Side-chain swaps in a nanobody against a Simkania glutaredoxin domain-containing protein

A helical glutamate, ringed by polar and aromatic nanobody side chains, marked the site on the target, a glutaredoxin domain-containing protein from Simkania. Every structure and binding effect described here was computed, not measured.

Target sequence: MYYDIPPQVEEISIETPLSTNFENYEVCYDEARPVAKKEYHVVLYIKPNCPYCIKVMQHLETLGENIPVKDVTDRKSHAYHEFTRQGNKVQVPCLFINGKPHYESAFIMKWLTNHQGKY

Starting nanobody: QVQLQESGGGLVQAGGSLRLSCAVSGSISSISKMGWYRQAPGKQREFVASIYKNGTTNYRDSVKGRFTISRDNAKNTVYLQMNSLKPEDTAVYYCNAVYLRYDYTNTLRNYWGQGTQVTVSS

Predicted starting complex, target first:
């Protein structure tokens, strides 16, 4: 997937999604400009050593999907405060879908599969 | 900063084996996972294998049982042992590392090597 970046990007083939960083790219590829806006805005909150978090990340690898992933291990981090701001319990993995938290790795993996292409 | 350098690619006959290596510079203790992706001409880059800091691995279905990812922490190196190679395994193989950047977002970041060519002839 792609951002809302204007396609003054040169005509580039369909070959590949990008890295998340465009600053050094002469050409953001995908020509014909791009993808439809995403229906869902998602962020995955994790702790790196949590086995269920690893399960979700492995599921994303298998799907070929790349979404923002934030580490909430450090209670002083912005990610931790962002995650807990609405009184949410720090329970990981947690997938935020359009700002709303969803817990349980099994649900998260099923949701990601059923909504491929829309996030 | 993390830098990744792949080696071990080449030309091999179908049924043969190759071992790819990825040398990592920087602090290995800060890397959450490492992996291999590949890209054949005209195709999108695809996941091949990953290994997490806790040793857990994952593989693309088409390579399970033929490929093995491993890590040598003493050498700061991740390996991909590729056995029973097929022509459809022909691609540029990229080493990948996922690293936590300590910025205000605490977002995990992907780092990529330059790639090494693997060509499997019939």
């Amino acid at each position: 997937m792609y951002y809302d970046i204007p396609p003054q990007v040169e005509e580039i083939s369909i070959e590949t999604p990008l890295s998340t960083n465009f600053e050094n790219y002469e050409v953001c590829y995908d020509e014909a400009r791009p993808v439809a806006k995403k229906e869902y805005h998602v962020v995955l909150y994790i702790k790196p050593n949590c086995p269920y978090c690893i399960k979700v990340m492995q599921h994303l690898e298998t799907l070929g999907e790349n979404i923002p992933v934030k580490d909430v291990t450090d209670r002083k981090s912005h990610a931790y405060h962002e995650f807990t701001r609405q009184g949410n319990k720090v329970q990981v993995p947690c997938l935020f879908i359009n700002g709303k938290p969803h817990y349980e790795s099994a649900f998260i993996m099923k949701w990601l599969t059923n909504h491929q292409g829309k996030y | 900063q993390v830098q990744l350098q792949e080696s071990g690619g080449g030309l091999v006959q179908a049924g043969g084996s190759l071992r790819l290596s990825c040398a990592v510079s920087g602090s290995i203790s800060s890397i959450s996972k490492m992996g291999w992706y590949r890209q054949a001409p005209g195709k999108q880059r695809e996941f091949v294998a990953s290994i997490y800091k806790n040793g857990t691995t994952n593989y693309r279905d088409s390579v399970k049982g033929r490929f093995t990812i491993s890590r040598d922490n003493a050498k700061n190196t991740v390996y991909l042992q590729m056995n029973s190679l097929k022509p459809e395994d022909t691609a540029v193989y990229y080493c990948n590392a996922v690293y936590l950047r300590y910025d205000y977002t605490n977002t995990l970041r992907n780092y990529w090597g330059q790639g090494t060519q693997v060509t499997v002839s019939s």

Numbering is sequential along each chain, not by an antibody scheme. The glutamate, target E61, formed a salt bridge with binder K33, accepted hydrogen bonds from S50, Y52 and N58 in CDR2, and lay against framework F47. CDR3 made backbone hydrogen bonds to the target strand at V69 and D71. Each variant was made from, and compared with, the best design so far, called the parent sequence.

(1) T56Y+L100W was expected to reduce affinity sharply. Binder Y56 settled against target I54, which threonine had only grazed, and W100 extended leucine's contact with target D71 to I46, P48 and K70. However, the binder shifted and L108 lost its backbone hydrogen bond to target V69, possibly outweighing the added contacts.

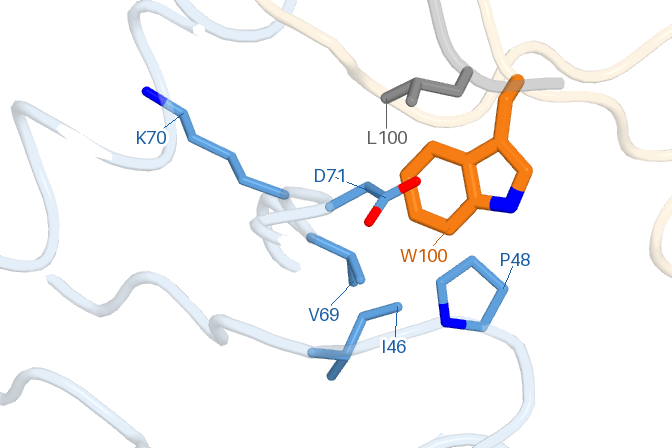
L100W beside target I46, P48, K70 and D71, with the old side chain gray, the new one orange and target residues blue. In every panel, a dashed line is a polar contact in that particular model; the discussion ignores those that don't recur across predictions.

(2) S50R+N110L was far less likely to bind, by the model. Binder S50 had hydrogen-bonded to target E61, while N110 had only brushed target N66. The variant could not be placed reliably, so crowding of the glutamate by the long arginine remained a conjecture.

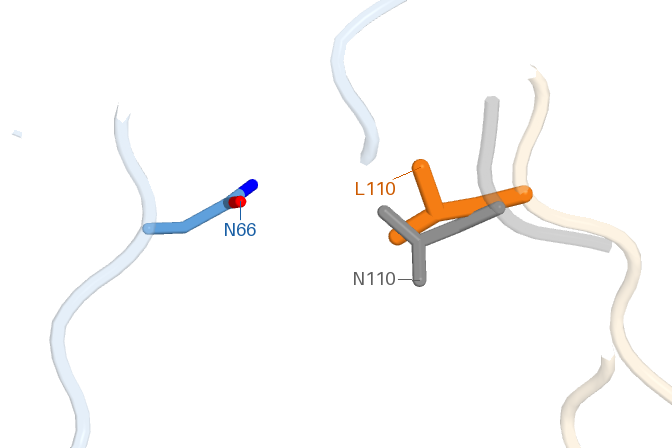
N110L near target N66, with the variant laid onto the parent's pose.

(3) Y104Q+L108I was predicted to destabilize the complex severely. In the parent sequence, Y104 rested on target H78, and L108 met target V69 through both packing and a backbone hydrogen bond. No dependable arrangement emerged; losing the ring or branching the side chain nearer the backbone may have disturbed CDR3.

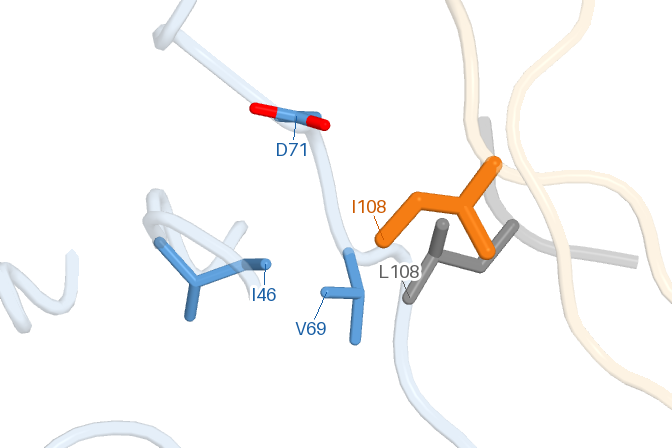
L108I beside target I46, V69 and D71.

(4) With S50E+L100I, the modelled interaction became much weaker. The swaps replaced the hydroxyl bonded to target E61 and reshaped the side chain lying on target D71. The new geometry was uncertain, but repulsion between binder E50 and target E61 was a plausible cause.

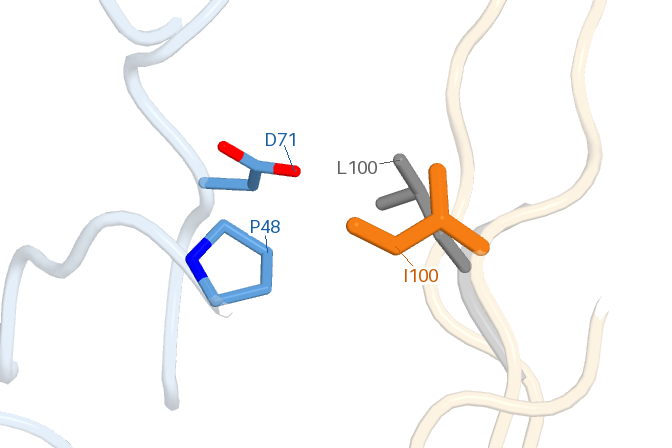
L100I near target P48 and D71, with the variant superimposed on the parent's pose.

(5) Y52I+N106Y greatly reduced the expected affinity. Binder Y52 had spanned target I54, M57, Q58 and E61, giving the glutamate a hydrogen bond that an isoleucine side chain cannot make. N106 had paired its backbone with target D71, where a bulky ring might fit poorly. The variant's own contacts were unresolved.

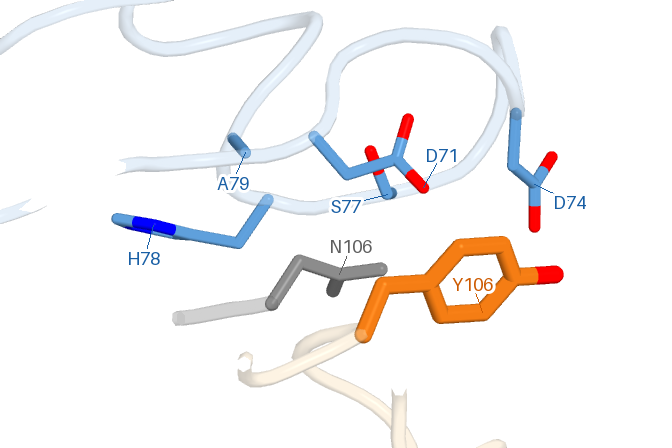
N106Y among target D71, S77, H78 and A79, with the variant laid onto the parent's pose.

(6) T105G+R109A left predicted affinity essentially unchanged, and the parent sequence was retained. Binder position 105 only skimmed the target before and after, and position 109 had no lasting partner. As the binder moved, N106 gained contact with target D71 while Y104 left target H78, perhaps an even trade.

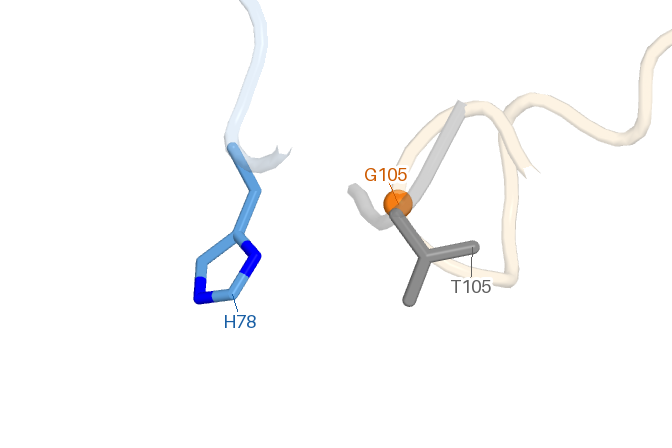
T105G beside target H78.

(7) S50P+L100F made binding far less likely, by the model. Proline removed the hydroxyl directed at target E61 and may have strained the binder's backbone, while phenylalanine enlarged the residue facing target D71. Without a trustworthy placement, the contacts offered no firm explanation.

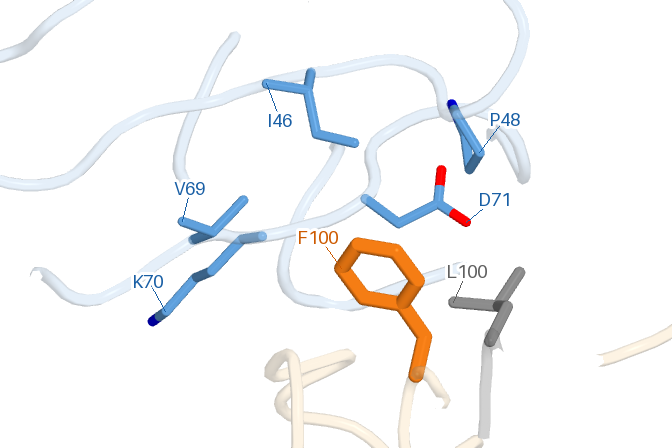
L100F beside target I46, P48, K70 and D71.

(8) N106G+R109Y was expected to enhance affinity, and both swaps entered the parent sequence. Binder G106 kept the backbone hydrogen bond to target D71, and Y109, like arginine, made no persistent contact. In the shifted complex Y104 no longer rested on target H78, but T105 paired its backbone with target A79 and L108 reached target I46. Glycine's flexibility may have let the loop settle, although neither swap was tested alone.

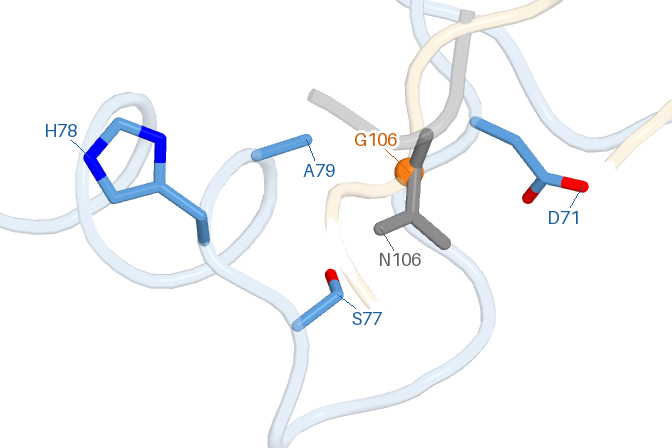
N106G among target D71, S77, H78 and A79.

(9) N54Q+N110Y weakened the modelled interaction greatly. Binder N54 had only grazed target I54, whereas Q54 hydrogen-bonded to target N49 and the P48 backbone. Position 110 exchanged faint contacts with target N24 and N66 for another with E10. The binder moved and T56 lost its packing against target I54, suggesting that the new bonds came at the expense of fit.

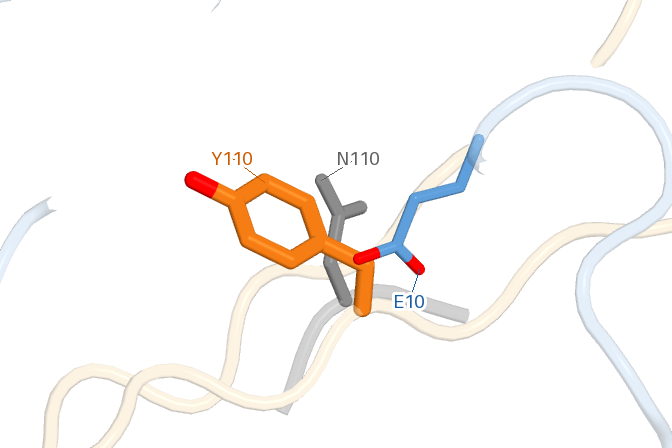
N110Y near target E10, with the parent binder laid onto the new pose.

(10) L108F+Y111N was predicted to destabilize the complex. Binder F108 added target L18, K70 and D71 to leucine's contacts with I46 and V69, but its backbone now paired with L18 instead of V69. N111 brushed target I12 through E15, where tyrosine had had no steady partner. The altered strand pairing may have been the cost.

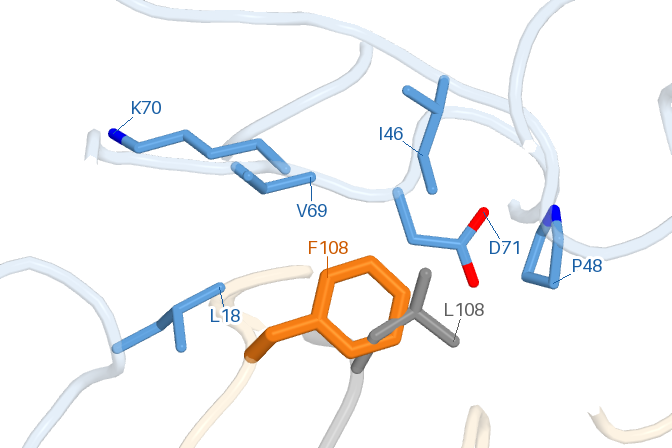
L108F among target L18, I46, V69, K70 and D71.

(11) With S32F+Y99A, the modelled interaction grew stronger, and the pair was carried forward. In CDR1, S32 had scarcely reached target P48, whereas F32 covered the hydrophobic patch of I46, P48, I54 and M57. Binder position 99 had no steady target contact in either form. Burial of the patch was the likeliest explanation, though Y99A may have contributed as the binder repositioned.

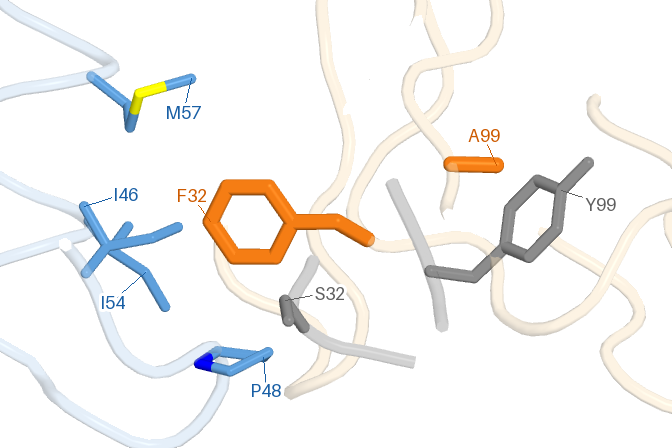
S32F+Y99A shown with target I46, P48, I54 and M57.

(12) S50R+N54W was expected to reduce affinity steeply. Binder R50 replaced serine's hydrogen bond to target E61 with a salt bridge, and W54 turned a glancing contact into packing against target P48, N49 and I54. Yet F47 left target E61, and Y52, despite a new hydrogen bond to target Q58, no longer lay against M57 or Q58. The larger residues apparently displaced these aromatic contacts.

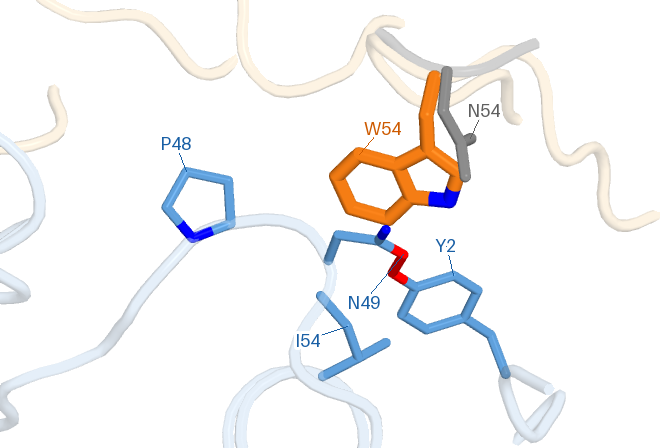
N54W near target P48, N49 and I54, with the parent binder superimposed on the new pose.

(13) F32L+K33Y was less likely to bind, by the model. Of the target's hydrophobic patch, binder L32 retained only P48. Y33 touched target M57 but gave up the salt bridge to E61, and T56 slipped off target I54. Both reduced coverage and lost charge pairing probably mattered.

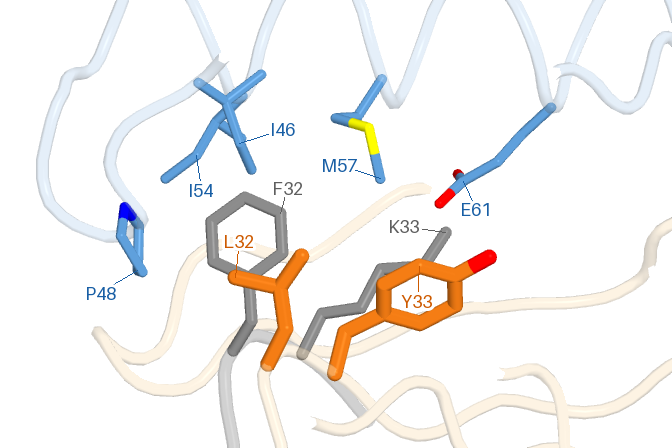
F32L+K33Y beside target I46, P48, I54, M57 and E61.

(14) For T57R+G106R, the prediction was a much less stable complex. Binder position 57 lost its backbone hydrogen bond to target Q58. R106 kept its backbone bond to target D71, added a salt bridge there and touched S77. Meanwhile L100 left target D71, and Y104 and T105 lost backbone bonds to target H78 and A79, suggesting that the loop accommodated arginine poorly.

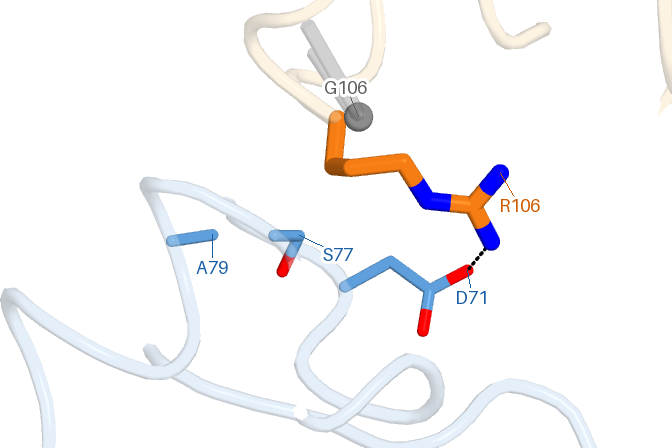
G106R near target D71, S77 and A79, with the parent binder laid onto the new pose.

(15) Y104D+L108Y was predicted to stabilize the complex and became the parent sequence. Binder D104 preserved the backbone hydrogen bond to target H78. Y108 kept leucine's contacts with target I46 and V69, including the backbone pairing, while reaching K70 and D71 and hydrogen-bonding to the latter. Tyrosine thus seemed to extend the interface without disrupting it, although D104 may have shared the credit.

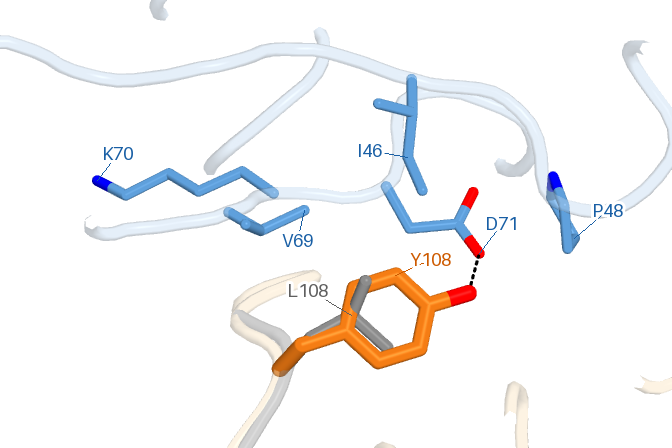
L108Y among target I46, V69, K70 and D71.

(16) Y52R+Y108F made the modelled interaction far weaker. Arginine replaced the ring that had lain along the target helix from I54 to E61, and phenylalanine lacked the hydroxyl that had presumably bonded to target D71. No reliable binding geometry was found, and either loss could have been responsible.

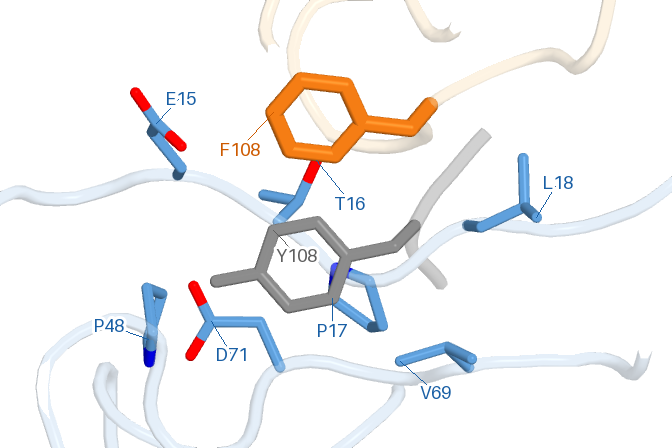
Y108F shown with target L18, P48, V69 and D71.

The best design overall was variant 15, carrying S32F+Y99A+Y104D+N106G+L108Y+R109Y. It had a confidently modelled interface and was predicted to bind far better than the starting nanobody.

Final sequence: QVQLQESGGGLVQAGGSLRLSCAVSGSISSIFKMGWYRQAPGKQREFVASIYKNGTTNYRDSVKGRFTISRDNAKNTVYLQMNSLKPEDTAVYYCNAVALRYDDTGTYYNYWGQGTQVTVSS

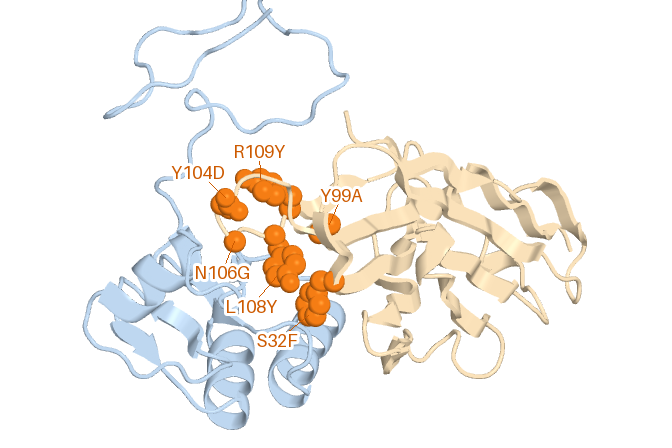
The final complex, with the target pale blue, the binder pale orange and side chains that differ from the start as orange spheres.

The predictions favored a binder that surrounded target E61 with a positive K33, a small hydroxyl at S50, an amide at N58 and aromatic rings at F47 and Y52. They also favored a phenylalanine at binder position 32 over target I46, P48, I54 and M57, with T56 and T57 holding the helix at I54 and Q58. In CDR3, the preferred design paired the backbones of positions 104, 105, 106 and 108 with target H78, A79, D71 and V69, respectively. It used glycine at 106, leucine at 100 and, at 108, a tyrosine able both to pack and to hydrogen-bond.

The predictions disfavored variants that replaced binder S50, Y52, L100 or N110, or enlarged positions 54 or 106, although paired swaps left individual blame uncertain. Added bulk and new salt bridges were not predicted to help when they came with the loss of backbone pairing or of established packing on the target helix.